# Replacements in a minibinder against a LysR substrate-binding domain

The target was a LysR substrate-binding domain-containing protein from Hyphomicrobiales, possibly a single domain of it. Its site comprised two neighbouring strands and the surrounding helices and loops.

Target sequence: MPPSRFPPSPTLGDSSPDIALHLSVGGGAVEFRRDRIDLAIRRLDFALPEAWHVRRLFPEKVGPVMSPQLAPAFASGKYIALGSKTRPDAWSRWLSIHPSVRRPTEIRFYDHHFLIVEAASAGLGVALSPRVLATDDIDRGRLIAPAGFDPDESHYGLIWTGENELSGKAHDLALWLQEQCNFI

Starting minibinder, 89 residues: MSEEEIRRLVERMEALARRAREEYGIEAEFEIPEEQIKSGEFELPLYFIASKKGKITRKKRKKAIKIHVSVDDLLIALNIVIELLAKAQ

A model of the two together, with the target as the first chain:
């Protein structure tokens, strides 16, 4: 009887950092020095100071999501589009590069992105959502994505300043994230 | 953010932590003080444990990396870190 072991595949898990994070959440500009912030994770949709270091992580992938009963309304252009005030042009830009998708009857705005995903799950309209925010609801059957998810030219990035250039655990995390993003 | 909106955000974070454990064996802990929920600005000690690393300790919490996110980017960043951890492990 041969041993039941199989040869190990190299995995990044043995090299993964033991990650402990302290998140600072806010709507204002990033104040690295004042707030003693080691890193920022942000969508790269604004002009960055040249002194800031930036590493791209992955593209944002977005697409329309809706409760299943709204699929006919989406296909016929008789739907309410749900938008976020933090991304006010997202629907108009998305529709301009998807001309086969019928335009909504109106766009309703909510204060933050996660709120539009909640509204879509409640059947209130069609949200233009990042894939990662919709995955669980799609897996559970609360949402569908009949047009899929496509890159929208923006990326998420890791940002820091020269003052934090060589910070033990922050440096290790940045290298690990950059290494992993090659597999997205 | 209103207090109600923050509580709904916390509910989404709790659902994410359950999914990470159930699907990938990733442990996450977080705590938001009640007074910070009411103010609409908050700091969240959050710990990820790879399935091979064992328990989250007070010593690890004290050496946490301070990361800034916007409200809109919080759930996205957490989902992506969990997805990357799952692919690596």
């Amino acid at each position: 009887m041969p041993p039941s072991r199989f040869p190990p595949s190299p995995t990044l898990g043995d090299s993964s950092p033991d990650i402990a994070l302290h998140l600072s959440v806010g709507g204002g500009a990033v104040e690295f020095r004042r707030d003693r912030i080691d890193l920022a994770i942000r969508r790269l949709d604004f002009a960055l100071p040249e002194a800031w270091h930036v590493r791209r992580l992955f593209p944002e992938k977005v697409g329309p999501v809706m409760s299943p009963q709204l699929a006919p309304a989406f296909a016929s252009g008789k739907y309410i589009a749900l938008g976020s005030k933090t991304r006010p042009d997202a629907w108009s830009r998305w529709l301009s590069i998807h001309p086969s998708v019928r335009r909504p009857t109106e766009i309703r705005f909510y204060d933050h992105h996660f709120l539009i995903v909640e509204a879509a799950s409640a059947g209130l309209g069609v949200a233009l959502s990042p894939r990662v925010l919709a995955t669980d609801d799609i897996d559970r059957g609360r949402l569908i994505a009949p047009a899929g998810f496509d890159p929208d030219e923006s990326h998420y990035g890791l940002i820091w300043t020269g003052e934090n250039e060589l910070s033990g655990k922050a440096h290790d995390l940045a290298l690990w994230l950059q290494e992993q993003c090659n597999f997205i | 953010m209103s207090e109600e909106e923050i509580r709904r955000l916390v509910e989404r974070m709790e659902a994410l932590a359950r999914r990470a454990r159930e699907e990938y064996g990733i442990e996450a802990e977080f705590e938001i003080p009640e007074e910070q929920i009411k103010s609409g600005e908050f700091e969240l000690p959050l710990y990820f444990i790879a399935s091979k690393k064992g328990k989250i300790t007070r010593k690890k919490r004290k050496k946490a990396i301070k990361i800034h996110v916007s409200v809109d980017d919080l759930l996205i960043a957490l989902n992506i870190v969990i997805e990357l951890l799952a692919k690596a492990q």

Binder strands 2 and 3 paired with target segments I19–G26 and D38–I41. Helix 4 covered nonpolar surface, and helix 1 reached acidic target residues including D136 and D139.

All structures and outcomes described here were model predictions rather than experimental findings. Each mutant was compared with the parent sequence, meaning the best design up to that point. Replaced residues belong to the binder, and their contact partners to the target.

## Helix 4 and the paired strands

V81I enlarged a helix 4 valine that had no persistent target contact. The predicted grip on the target was tighter than before. I81 rested against target I19, suggesting that the extra carbon bridged a small nonpolar gap. V81I was carried forward.

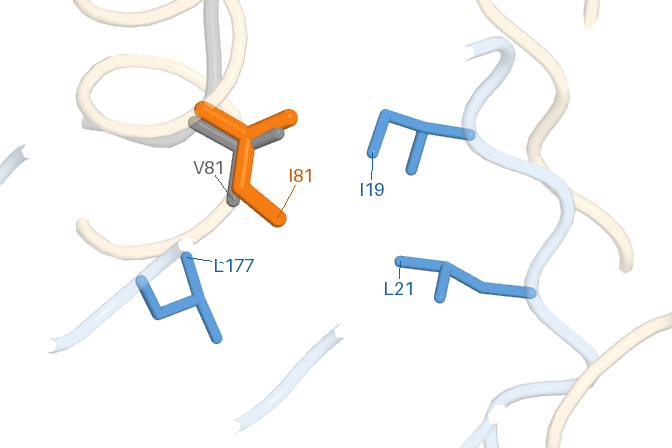
V81I with target I19, L21 and L177; close-ups show the old side chain in gray, the new in orange and target residues in blue. These views use one predicted model apiece and draw its polar contacts as dashes; the text counts only contacts that most of the models share.

E43D shortened a loop glutamate that hydrogen-bonded to target S24. Computed affinity came out about even, and the parent sequence stayed. D43 only grazed L23 and S24, so the hydrogen bond probably contributed little.

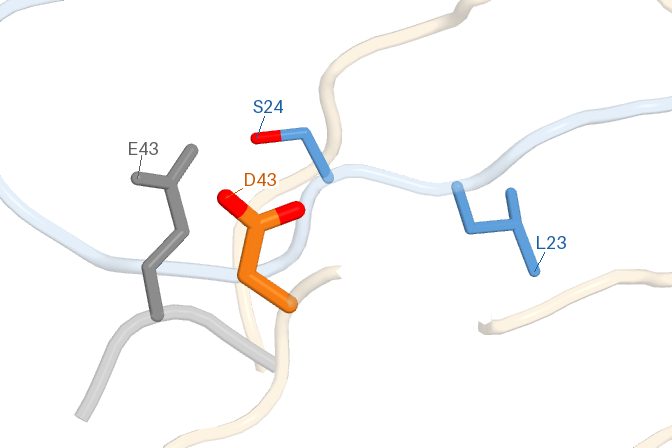
E43D with target L23 and S24, the old binder superposed on the new pose.

A88Q replaced an alanine at the end of helix 4 that lightly brushed target S15 and S16. It counted as a loss for predicted binding. Q88 lay against W176 and hydrogen-bonded to it, gains that did not explain the result.

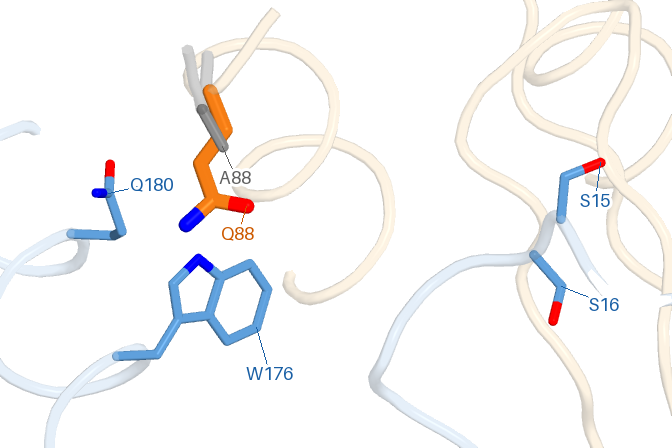
A88Q with target S15, S16, W176 and Q180.

I65H+V69Y altered strand 3, where I65 contacted target D38, K169, A170 and L173, and V69 contacted L23 and V25. Binding was predicted to be far looser. Both positions kept their backbone pairing, but Y69 traded V25 for I41, and binder I67 lost target L23. Added polarity or bulk may have suited this closely packed strand poorly; neither replacement was tested alone.

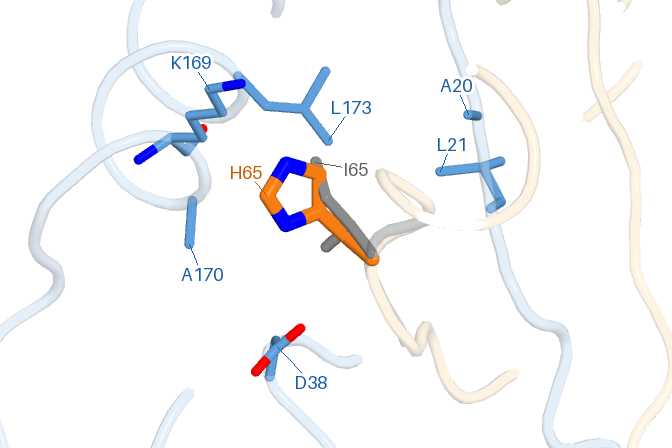
I65H with target A20, L21, D38, K169, A170 and L173.

L46A trimmed a loop leucine that touched target L23 and paired with its backbone. The modelled grip tightened, and L46A joined the parent sequence. Alanine kept both interactions, so the contacts offered no clear cause, although relief of crowding was possible.

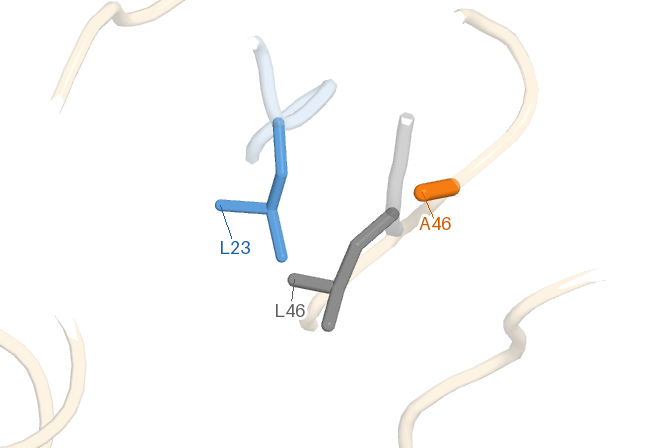
L46A with target L23.

## The helices and adjoining loop

E5L replaced a helix 1 glutamate that touched target L115 and lay near the like-charged D111. Predicted affinity was roughly level with the parent sequence, which was retained. L5 contacted H112, F114 and L115, but binder M1 lost target F114, perhaps offsetting any benefit.

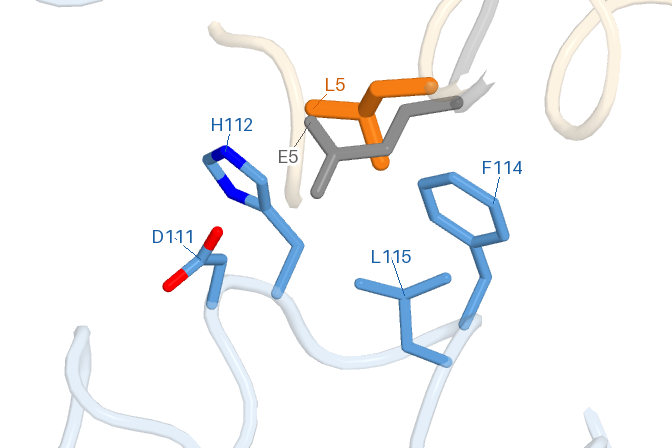
E5L with target D111, H112, F114 and L115.

R61E reversed a charge in helix 3, at a position without lasting target contact. This was a large loss for predicted binding. E61 made no steady contact either, but binder K60 lost its salt bridge to target D18, and binder I65 its backbone bond to A20. The new negative charge may have disturbed this region indirectly.

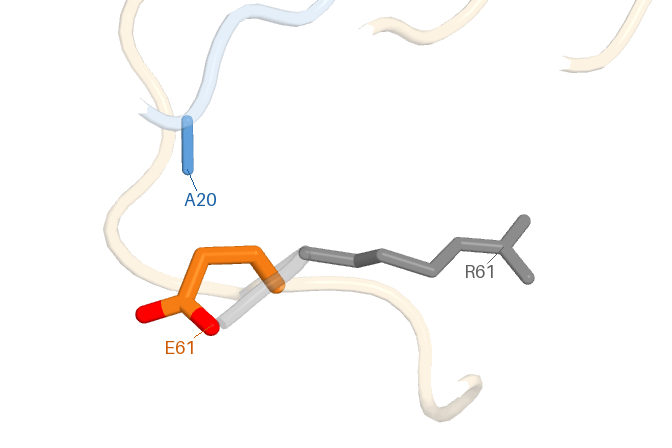
R61E with target A20.

M13I+L84F changed a helix 1 methionine that skimmed target L23 and a helix 4 leucine seated against W176, Q180 and I184. The mutant was expected to bind far more loosely. I13 had no stable contact, while F84 met I19, L21, L173 and W176. Backbone pairing around strand 2 also shifted, suggesting a rearrangement that either replacement could have caused.

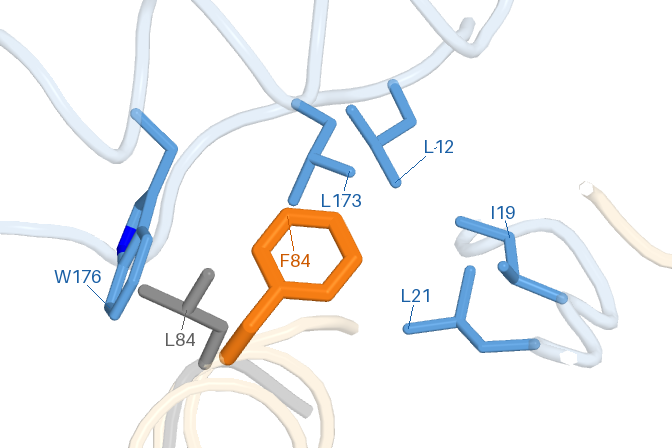
L84F with target L12, I19, L21, L173 and W176, the old binder superposed on the new pose.

L44M exchanged a loop leucine lying against target H22. The predicted grip was neither appreciably tighter nor looser, and leucine was kept. M44 had no regular partner, implying that this contact mattered little.

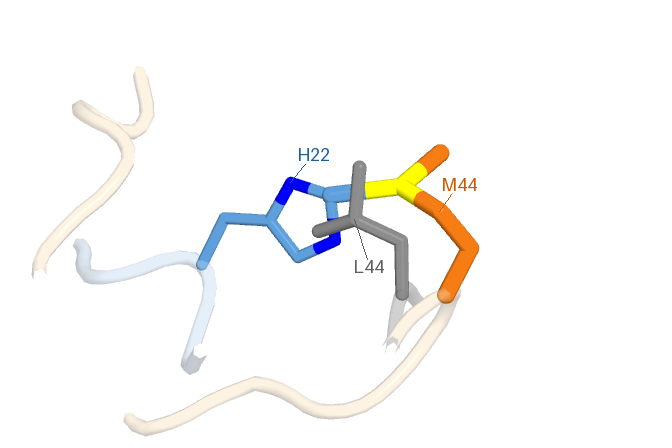
L44M with target H22.

L78V shortened a helix 4 leucine in marginal contact with target L21. Computed affinity fell behind the parent sequence. V78 made no sustained contact; a smaller, β-branched residue may have supported the helix or binder core less well.

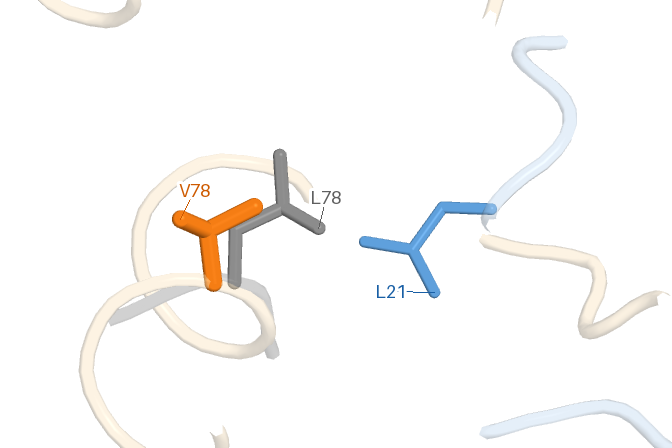
L78V with target L21.

## Strands 2 and 3 and the chain ends

Y47F removed the hydroxyl from a strand 2 tyrosine resting on target H22. It was a setback for predicted binding. F47 contacted L21 instead, and binder H68 lost a hydrogen bond to target R42. The hydroxyl may have helped orient the ring.

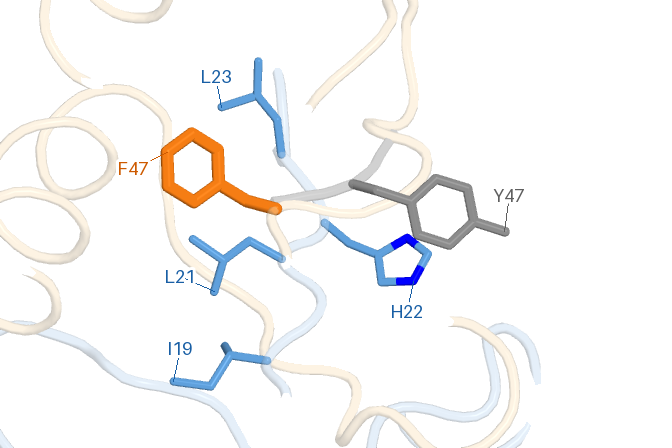
Y47F with target I19, L21, H22 and L23.

K87Q neutralized a helix 4 lysine that scarcely reached target I184. Predicted binding was on par with the parent sequence, which stood. Q87 only brushed P7, S9, F183 and I184, consistent with a peripheral position.

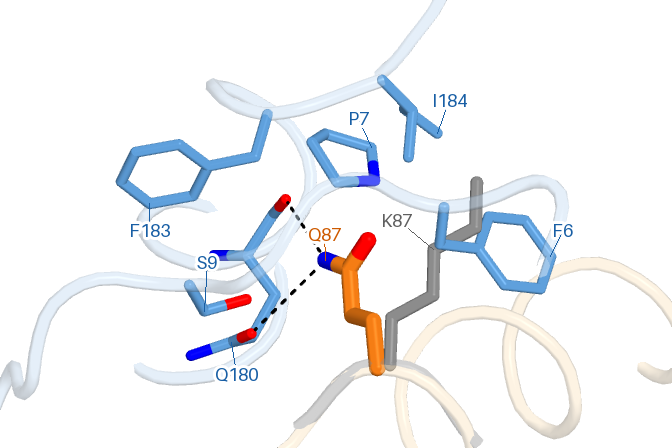
K87Q with target F6, P7, S9, Q180, F183 and I184.

E5Y+H68M replaced the glutamate near target D111 and L115, and a strand 3 histidine that hydrogen-bonded to S24, G26 and R42. The modelled grip loosened. M68 kept its backbone pairing with L39 and I41 but lost those other hydrogen bonds. Y5 touched the same residues as L5 had without penalty, making H68M the likelier, though unproven, cause.

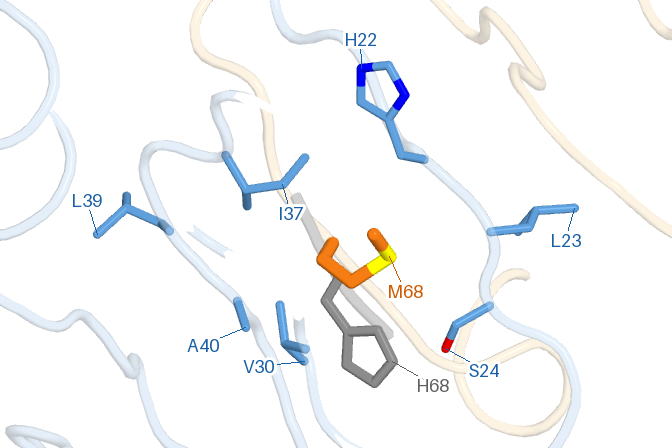
H68M with target H22, L23, S24, V30, I37, L39 and A40.

A50V enlarged a strand 2 alanine whose backbone paired with target I19. Predicted affinity came out behind. V50 hardly touched I19, and binder A46 and F48 lost their backbone bonds to target L23 and L21. The branched side chain may have pushed the strand out of alignment.

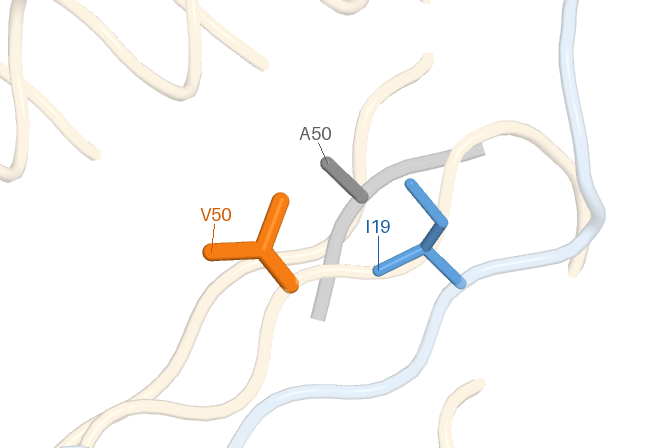
A50V with target I19.

## Charged patches, loops and strand packing

F42V+D73L changed a loop phenylalanine lying on target V25 and a helix 4 aspartate that formed a salt bridge with R42 and a hydrogen bond to the R43 backbone. The pair was a heavy loss for predicted binding. V42 only grazed V25 and G26, while L73 touched I41, R42 and Y156 without either polar bond. Losing those bonds was a plausible cause, but the replacements were not separated.

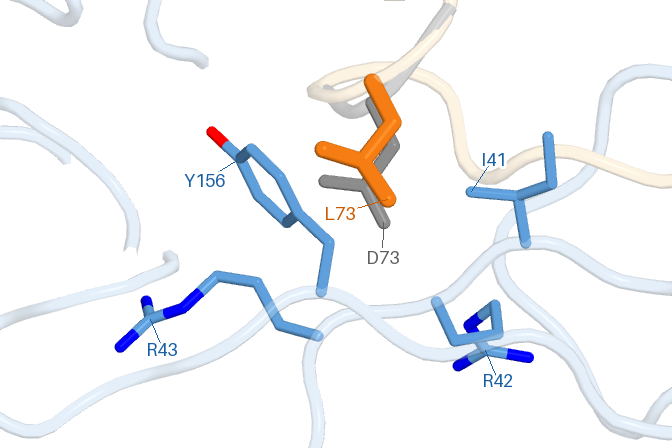
D73L with target I41, R42, R43 and Y156.

M1S replaced the N-terminal methionine, which contacted target F114. Expected binding was about the same, and the replacement was not adopted. S1 just reached H112, while binder F42 gained target H112 and F114, possibly compensating.

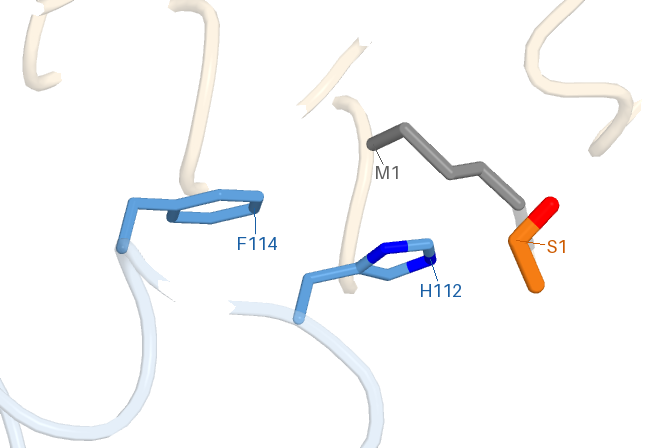
M1S with target H112 and F114.

E23K+F42V reversed a helix 1 charge near target D136 and D139 and again shrank the phenylalanine on V25. The predicted grip was tighter, and both replacements entered the parent sequence. K23 formed a salt bridge with D139, and V42 both touched V25 and paired with its backbone. Turning repulsion into attraction probably helped, although neither replacement was isolated. That F42V was tolerated here pointed toward D73L in the earlier loss.

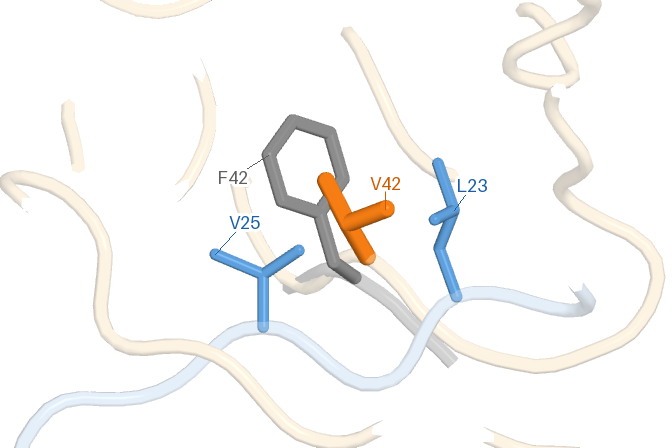
F42V with target L23 and V25.

I65V+A88V shortened the strand 3 isoleucine among target D38, L39, K169, A170 and L173, and enlarged the helix 4 alanine against S15 and S16. Computed affinity trailed the parent sequence. Both valines kept those partners, leaving no local explanation, although binder V42 lost its backbone bond to target V25 and binder V71 lost contact with the same residue.

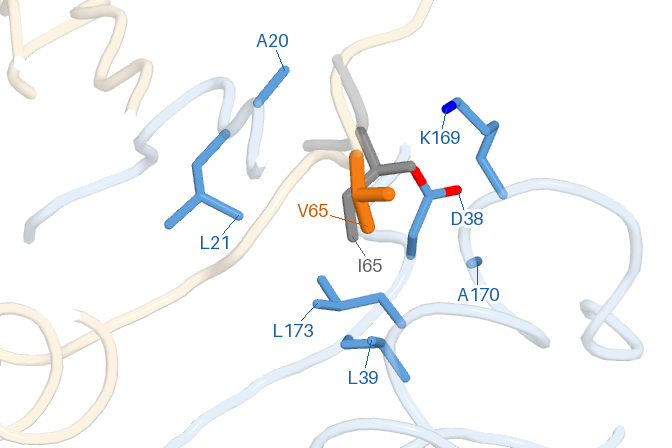
I65V with target A20, L21, D38, L39, K169, A170 and L173.

## The whole interface

The best design was V81I+L46A+E23K+F42V. It was predicted to bind far better than the starting minibinder, with a confidently modelled interface.

Final sequence: MSEEEIRRLVERMEALARRAREKYGIEAEFEIPEEQIKSGEVELPAYFIASKKGKITRKKRKKAIKIHVSVDDLLIALNIIIELLAKAQ

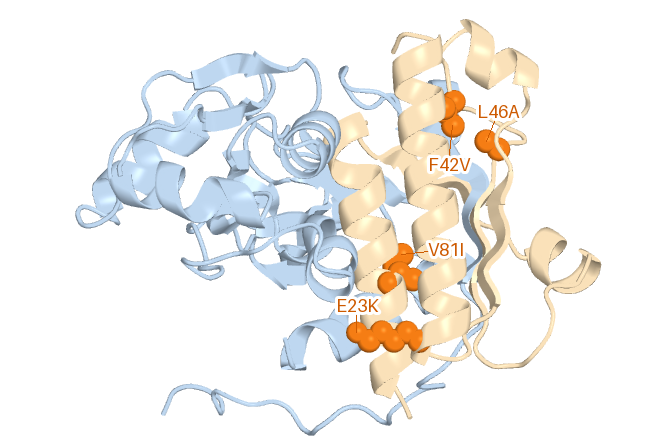
The final complex, with the target in pale blue, the binder in pale orange and side chains differing from the start as orange spheres.

The predictions favored a binder that preserved backbone pairing along target I19–G26 and D38–I41. On the binder, this went with small residues at 46 and 50, tyrosine at 47, aliphatic I65 and V69, and a hydrogen-bonding histidine at 68. In helix 4, they favored isoleucine at 81 against target I19, leucines at 78 and 84, and aspartate at 73 beside target R42. Positive charge was preferred at binder 61 and, alongside V42, at 23 facing target D139. The preferences at 23, 42, 65, 68, 69, 73 and 84 rested on double mutants and were less certain.

Binder positions 1, 5, 43, 44 and 87 accepted single replacements without predicted benefit. The predictions disfavored extra bulk in the paired strands or at 84 and 88, an acid at 61, and nonpolar substitutes for the polar contacts at 68 and 73.